# Mutating a minibinder against a cyanobacterial HEPN domain protein

The target is a HEPN domain-containing protein from Cyanobacteriota, possibly a single domain of it.

Target sequence: MNCQQQNLMSKATESLEAAKLLRDNQYFDYSVSRAYYTMFYLAEAFLEGEAKTFSSHTAVISAFGRDFAKLGKVPREFHRFLIDAQSLRQTGDYGKFQAISAYQANQQIENATKFLTFARDYFKEF

Its binding site is mostly helical, mixing leucines and tyrosines with charged side chains. The binder is an 87-residue minibinder.

Starting binder sequence: DLKEKLEKRQRKIQFHLIEIKIIKKIYNKKVKKTKSSKKKKAIIEKMLRFVSVLQDEISDILNKPLLDPDDDDDDDEDAFAKRVLKQ

The two are predicted to dock like this:
Amino acid sequence: MNCQQQNLMSKATESLEAAKLLRDNQYFDYSVSRAYYTMFYLAEAFLEGEAKTFSSHTAVISAFGRDFAKLGKVPREFHRFLIDAQSLRQTGDYGKFQAISAYQANQQIENATKFLTFARDYFKEF
Amino acid sequence: DLKEKLEKRQRKIQFHLIEIKIIKKIYNKKVKKTKSSKKKKAIIEKMLRFVSVLQDEISDILNKPLLDPDDDDDDDEDAFAKRVLKQ
Repeated sequence: MNCQQQNLMSKATESLEAAKLLRDNQYFDYSVSRAYYTMFYLAEAFLEGEAKTFSSHTAVISAFGRDFAKLGKVPREFHRFLIDAQSLRQTGDYGKFQAISAYQANQQIENATKFLTFARDYFKEF
Repeated sequence: DLKEKLEKRQRKIQFHLIEIKIIKKIYNKKVKKTKSSKKKKAIIEKMLRFVSVLQDEISDILNKPLLDPDDDDDDDEDAFAKRVLKQ
């Protein structure tokens, strides 16, 4: 891994740990936000390995799907995890008092944990 | 317009600043419950590592041009921040 990939993996690790801490203290909104950032940093780490960087979250998510998930380089479920996590952030578009549940935080942390575990094994080989 | 983009940027920064306050509150509570000075130090170091991640994210927000034509996901982040900050 290059230095930027190592930095992105470190940010993912710290973000996942924070997501668990926030969930355990019942800050479920902030927890799912950190779970999203965990998976976002992981997607950036994969793209950085191909010397690709992007200026928007949408571009990163699309490129990860196109260049990794569709080509079978990573399980397709990780692209879906990232889309689902982004969709939780979009629930604010209808602006109502629909608070993030403990269940949603747990699900997102589980998804981010699977993705981080896979990414650590993937980058150990390189 | 420019005023609206500045307000969106400020809300993203406020979300991160509140997250830092929450993290510090949680870790300060853990430090108070811990008697070992060695364990207190480890808890504080862990907190500082995550605060550094949030500070980098704030720096990234501040360094982006306000009128970046490639930045098309501000509305989604802003909607989430508005919802969370209203609570």

Binder helix 1 lies against target Leu21, Leu22, Tyr27 and Tyr30. Helix 2 meets target Lys11, Glu14, Glu17 and Arg34, while helix 3 reaches target Asp29, His57 and Arg89.

All complexes here are modelled, and all binding outcomes are predicted from them rather than measured. Each variant is made from the parent, the best design so far, and its mutations are kept only if it scores above that parent.

## L54F

What does an aromatic ring do in place of this helix 2 leucine?

Result: L54F is predicted to be tolerated, without benefit. Leucine only grazes target Arg34, whereas phenylalanine rests against it. Binder Glu19 meanwhile loses its packing with that arginine, so gains and losses may cancel.

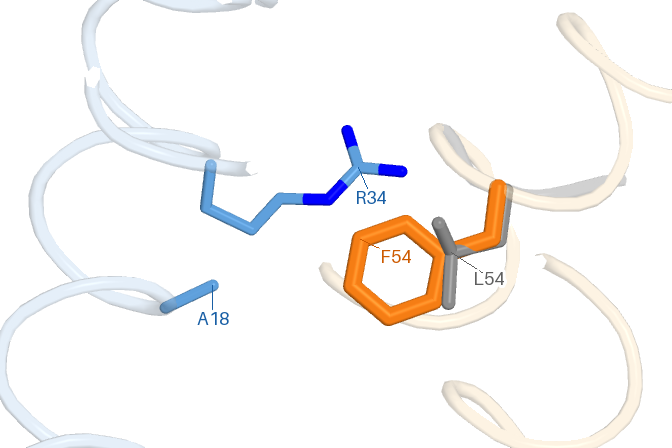
L54F beside target Ala18 and Arg34, with the old side chain gray, the new one orange and target residues blue. These views use one predicted model apiece and draw its polar contacts as dashes; the description keeps to bonds found in a majority of the models.

## F50I

How does exchanging a helix 2 phenylalanine for isoleucine fare?

Result: The F50I variant is predicted to bind more tightly and becomes the parent. Isoleucine keeps target Glu14 and Ala18, leaves Arg34 and reaches Glu17. Binder Val53 now meets target Tyr41, and binder Leu54 meets target Arg34, suggesting that a smaller side chain lets the helix settle better.

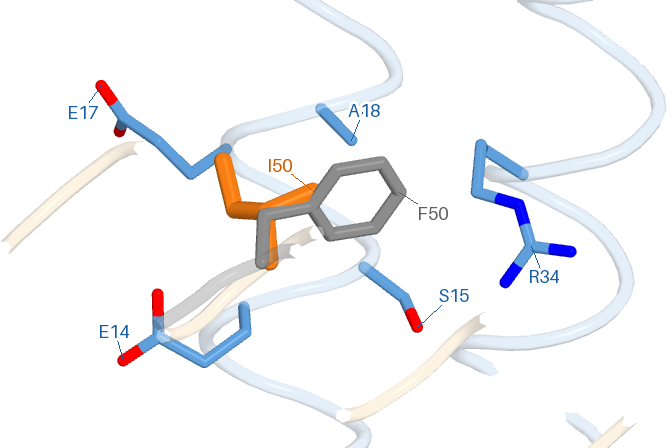
F50I with target Glu14, Glu17, Ala18 and Arg34.

## T34S

Does it matter if this loop threonine loses a methyl group?

Result: T34S scores level with the parent. Neither side chain makes lasting contact with the target, which probably explains the indifference.

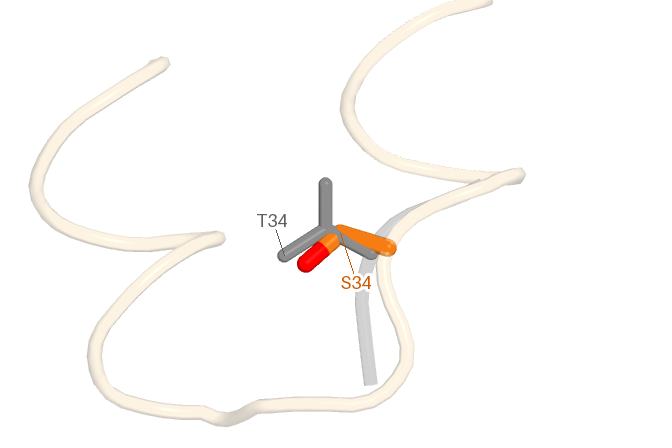
T34S, with no target residue near enough to draw.

## E19Y + I22M + I26T + L54T

What follows from three mutations in helix 1 and one in helix 2?

Result: The modelled interaction gets much weaker. Binder Tyr19 trades a salt bridge to target Arg34 for a hydrogen bond and adds contact with target Leu22. Binder Met22 keeps isoleucine's partners, but Thr26 loses target Tyr27 and Thr54 scarcely reaches target Arg34. Small, polar threonines may cover this surface poorly, though no single mutation can be blamed.

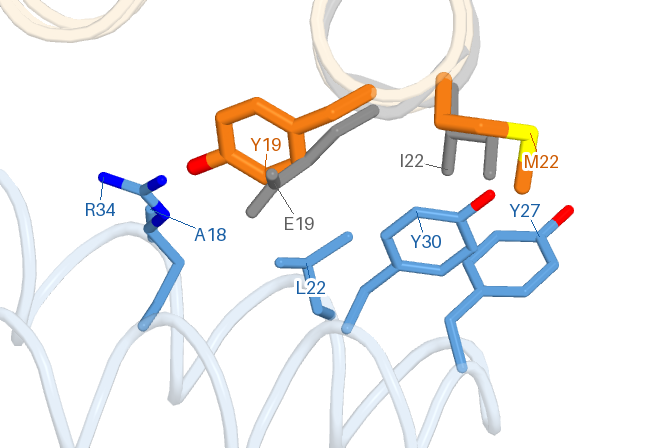
E19Y and I22M with target Leu22, Tyr27, Tyr30 and Arg34.

## H16K

How does lysine compare with histidine in helix 1?

Result: Predicted binding hardly moves with H16K. Histidine only brushes target Arg34 and Tyr37. Lysine hydrogen-bonds to that tyrosine but brings positive charge near the arginine, perhaps offsetting the gain.

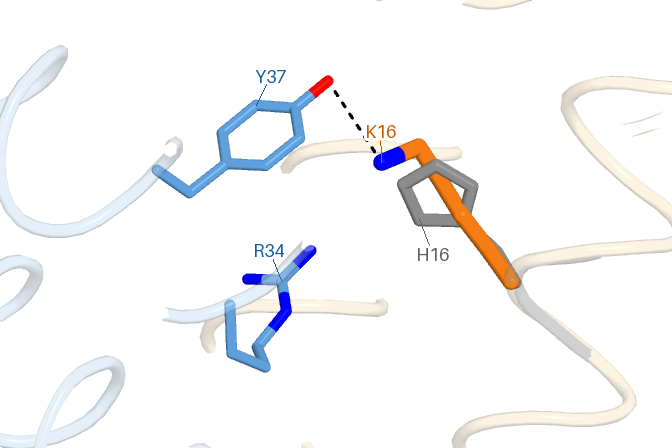
H16K with target Arg34 and Tyr37.

## I18V + K35S + S37K + A81Y

What happens when all three helices and a loop change together?

Result: This variant is expected to be a stronger binder, and all four mutations join F50I in the parent. In helix 3, Tyr81 hydrogen-bonds to target Arg89, where alanine had no steady partner. Binder Val18, like isoleucine, only skims target Tyr30, and positions 35 and 37 stay off the interface. The new bond is a plausible cause, but no variant isolates it.

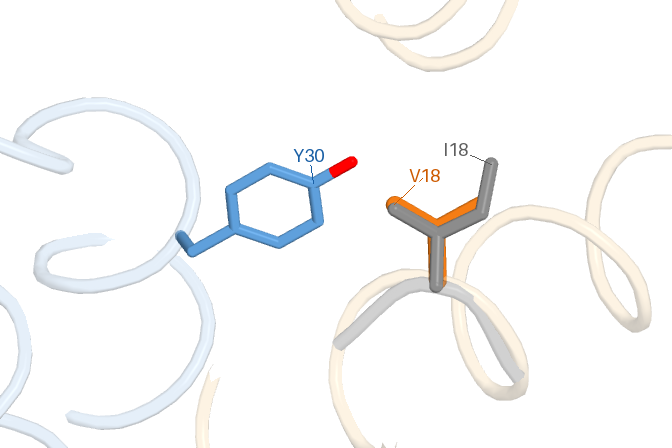
I18V with target Tyr30.

## N63K

What is the effect of adding positive charge at the end of helix 2?

Result: N63K leaves the modelled interaction about as strong as before. Neither asparagine nor lysine engages the target steadily, so the charge has no evident partner there.

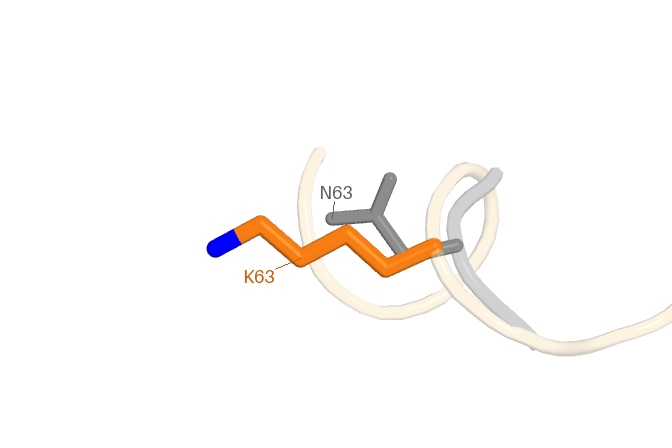
N63K, with no target residue within drawing range.

## F15Y

Does adding a hydroxyl to this helix 1 ring make a difference?

Result: F15Y is predicted to be tolerated, with no gain. Tyrosine loses phenylalanine's contact with target Ser33 but stays against target Tyr30, which may be enough.

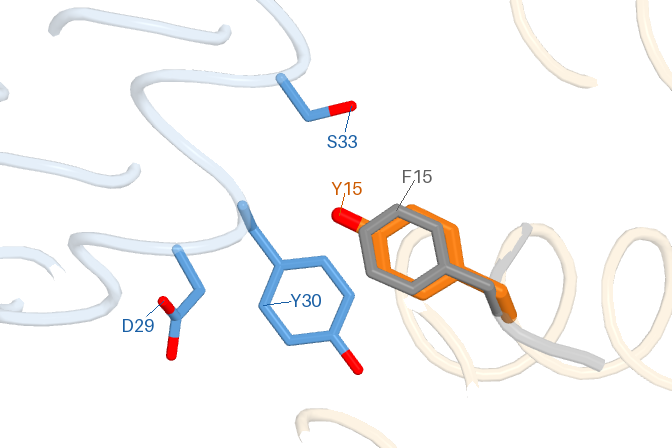
F15Y with target Asp29, Tyr30 and Ser33.

## I22M + K30V + F80E + R83V

How does the binder respond to two mutations each in helices 1 and 3?

Result: The variant is predicted to bind more weakly. The pose shifts, binder Met22 loses target Tyr30, and Val30 gives up a marginal touch on target Leu21. Binder Glu80 loses the ring's packing with target Asp29 and Arg89, while Val83 loses target Asp29, Phe97 and Gln98. Placing an acid near Asp29 may be unfavorable, but the effects cannot be separated.

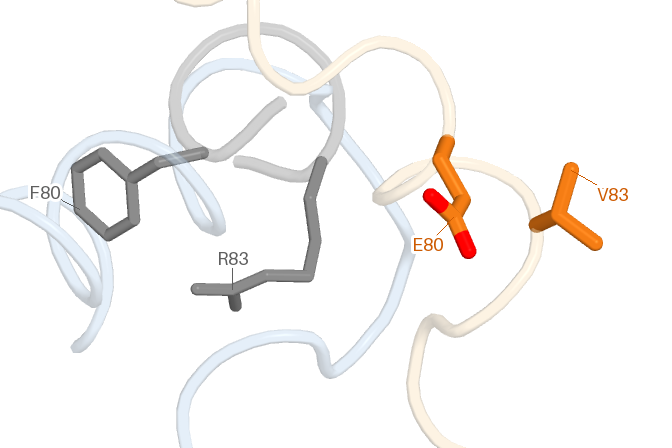
F80E and R83V, with the old binder laid onto the new pose and no target residue close enough to draw.

## R83H

What if this helix 3 arginine alone becomes histidine?

Result: R83H scores about the same as the parent. Histidine keeps target Phe97 but forfeits the salt bridge to Asp29 and the hydrogen bond to the Gln98 backbone. Binder Phe80 gains contact with target Phe97, possibly compensating.

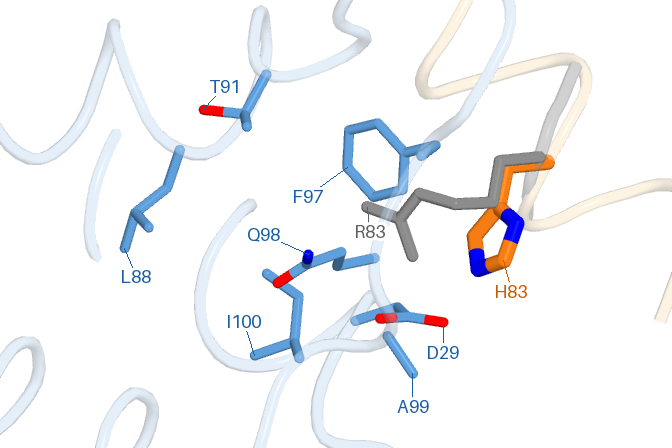
R83H with target residues including Asp29, Phe97 and Gln98.

## K64R

Does the choice of basic residue matter in this binder loop?

Result: Expected binding is essentially unchanged by K64R. Both side chains donate a hydrogen bond to the backbone of target Ser55, apparently doing the same job.

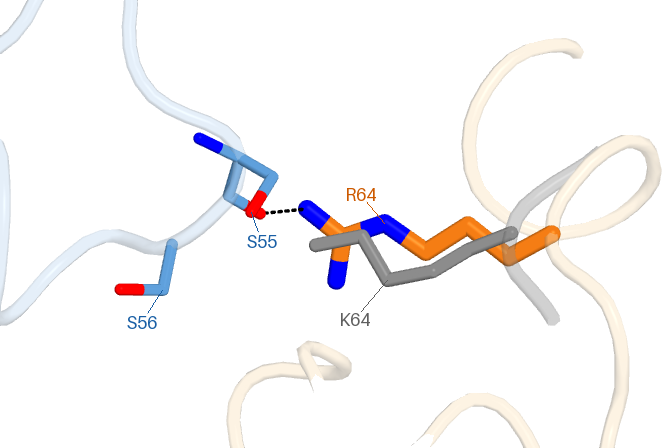
K64R with target Ser55 and Ser56.

## E19L

What comes of making this helix 1 glutamate hydrophobic?

Result: The E19L variant is predicted to bind about as tightly as the parent. Leucine gives up the salt bridge to target Arg34, still lies against that residue and Tyr30, and adds target Leu22. Nonpolar contact may replace what the charge pair supplied.

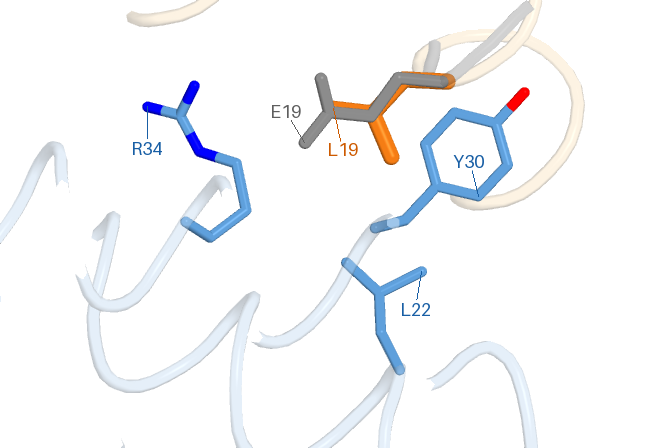
E19L with target Leu22, Tyr30 and Arg34.

## L54M

How does flexible methionine compare with leucine in helix 2?

Result: L54M scores on a par with the parent. Both residues lean on target Arg34. Together with L54F, this suggests that the position accepts several large hydrophobic shapes.

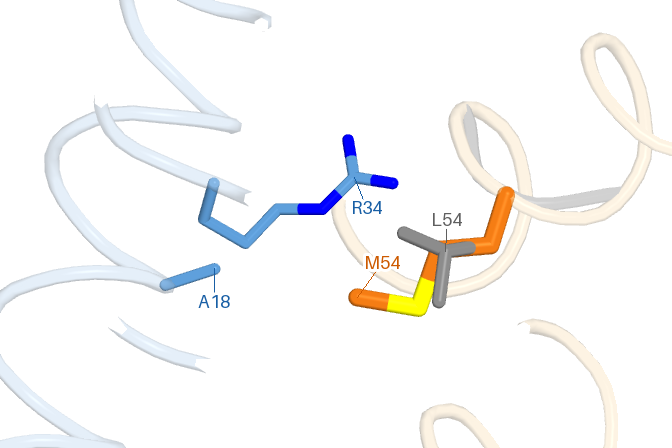
L54M with target Ala18 and Arg34.

## I50V

What happens when this helix 2 isoleucine is shortened by one carbon?

Result: The modelled interaction holds steady with I50V. Valine loses target Glu17 and only grazes Glu14 and Ala18. The earlier gain from F50I may therefore owe more to removing the ring than to isoleucine's own contacts.

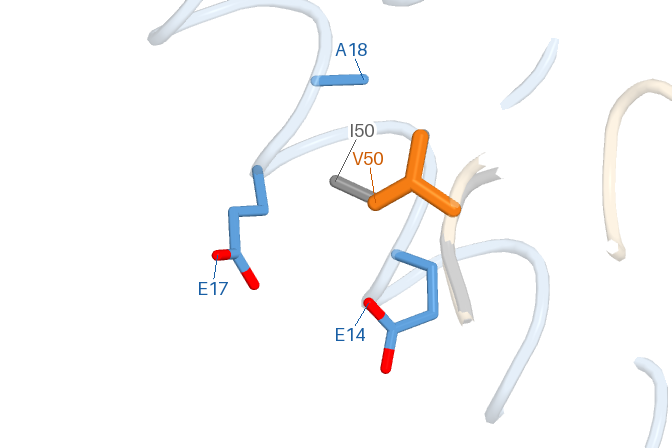
I50V with target Glu14, Glu17 and Ala18.

## K30I

Does replacing this helix 1 lysine with isoleucine alter the prediction?

Result: K30I is predicted to be neutral. Either side chain scarcely reaches target Leu21, so the added hydrophobic character probably finds little to cover.

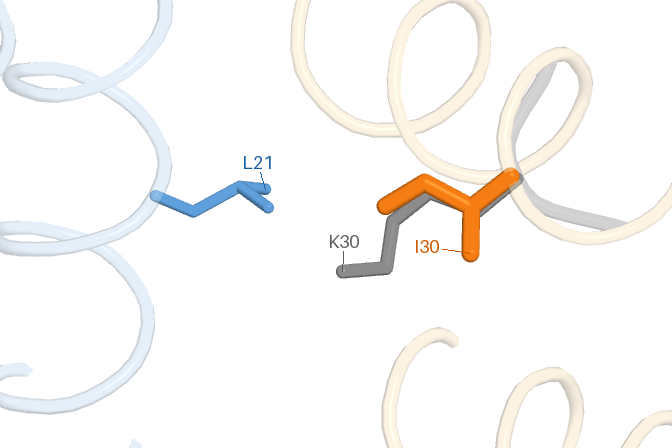
K30I with target Leu21.

## D76E

What does a longer acidic side chain do in helix 3?

Result: With D76E, predicted binding stays much the same. Glutamate rests on target Gln90 as aspartate does. Binder Asp73 loses its contacts with target Ser56 and His57, at no evident cost.

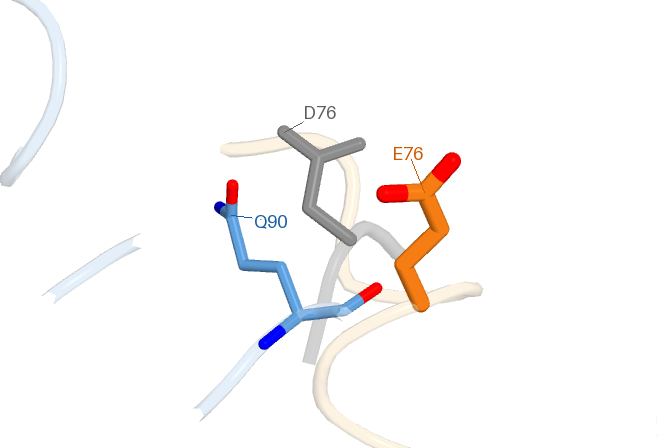
D76E with target Gln90.

## Y27A

How does trimming a helix 1 tyrosine to alanine turn out?

Result: Y27A is predicted to be tolerated, and the parent stays. The ring's contact with target Leu21 disappears. Binder Ile26 also covers that leucine, which may make the tyrosine dispensable.

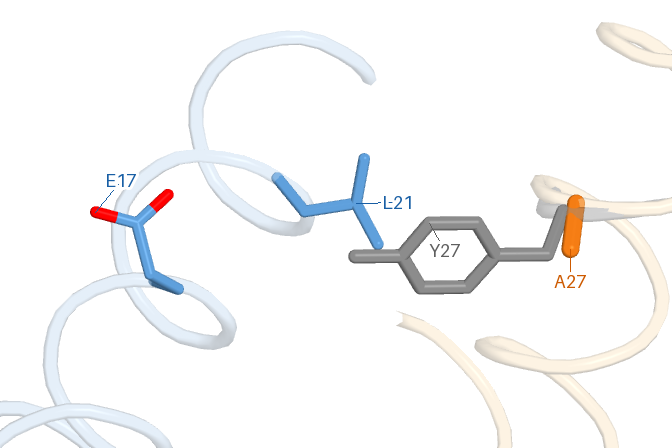
Y27A with target Glu17 and Leu21.

## I22R + R49K + K64R + R83L

What is the effect of rearranging basic residues across the binder?

Result: This variant scores far below the parent. The pose shifts, and binder Arg22 sets a charge against target Tyr27 and Tyr30, where isoleucine offered a nonpolar surface. Binder Lys49 lacks the salt bridge to target Glu14, Arg64 lacks the bond to target Ser55, and Leu83 leaves the interface. K64R alone is tolerated, so the other mutations or their combination are likelier causes.

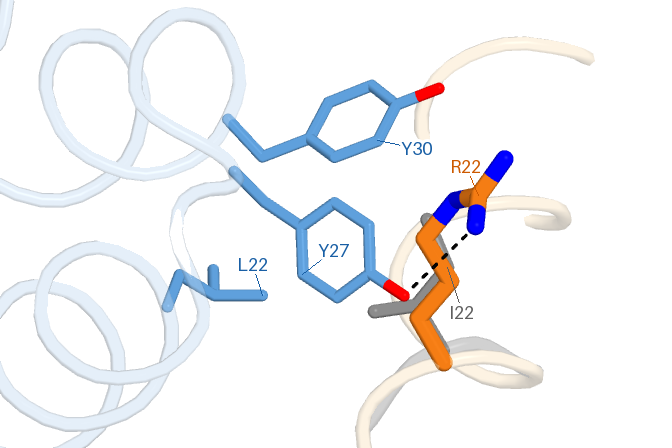
I22R with target Leu22, Tyr27 and Tyr30.

## The resulting design and what this target wants

The best design is F50I + I18V + K35S + S37K + A81Y. It is predicted to bind more tightly than the starting binder, and its interface is modelled with confidence.

Final binder sequence: DLKEKLEKRQRKIQFHLVEIKIIKKIYNKKVKKTSSKKKKKAIIEKMLRIVSVLQDEISDILNKPLLDPDDDDDDDEDAFYKRVLKQ

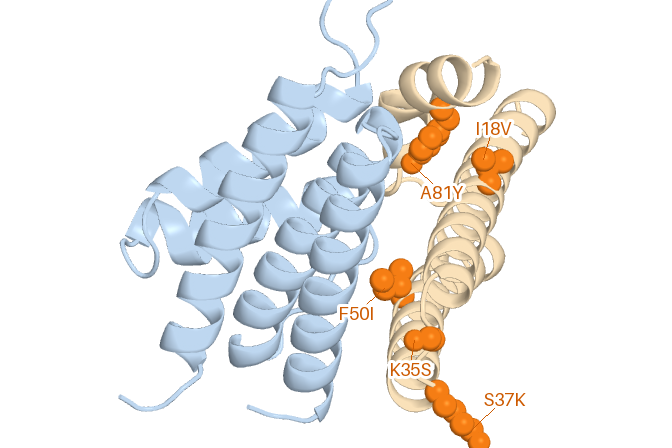
The final complex, with the target pale blue, the binder pale orange and side chains that differ from the start as orange spheres.

On binder helix 1, the predictions favor an aromatic residue at 15 and isoleucines at 22 and 26, covering the target's patch of leucines and tyrosines. Position 19 takes glutamate or leucine.

On helix 2, they favor isoleucine or valine over phenylalanine at 50, and accept several large hydrophobic residues at 54. The best design keeps salt bridges from binder Arg49, Asp56 and Glu57 to target Glu14, Lys11 and Arg34, respectively, though none is tested alone.

On helix 3, the favored arrangement has binder Phe80 and Tyr81 at target Arg89, with arginine or histidine at 83 against target Phe97.

The predictions argue against combinations that put polar or charged residues at hydrophobic binder positions 22, 26, 54 and 80, or aliphatic ones at 83. These cautions come from grouped mutations, so each position's share remains uncertain.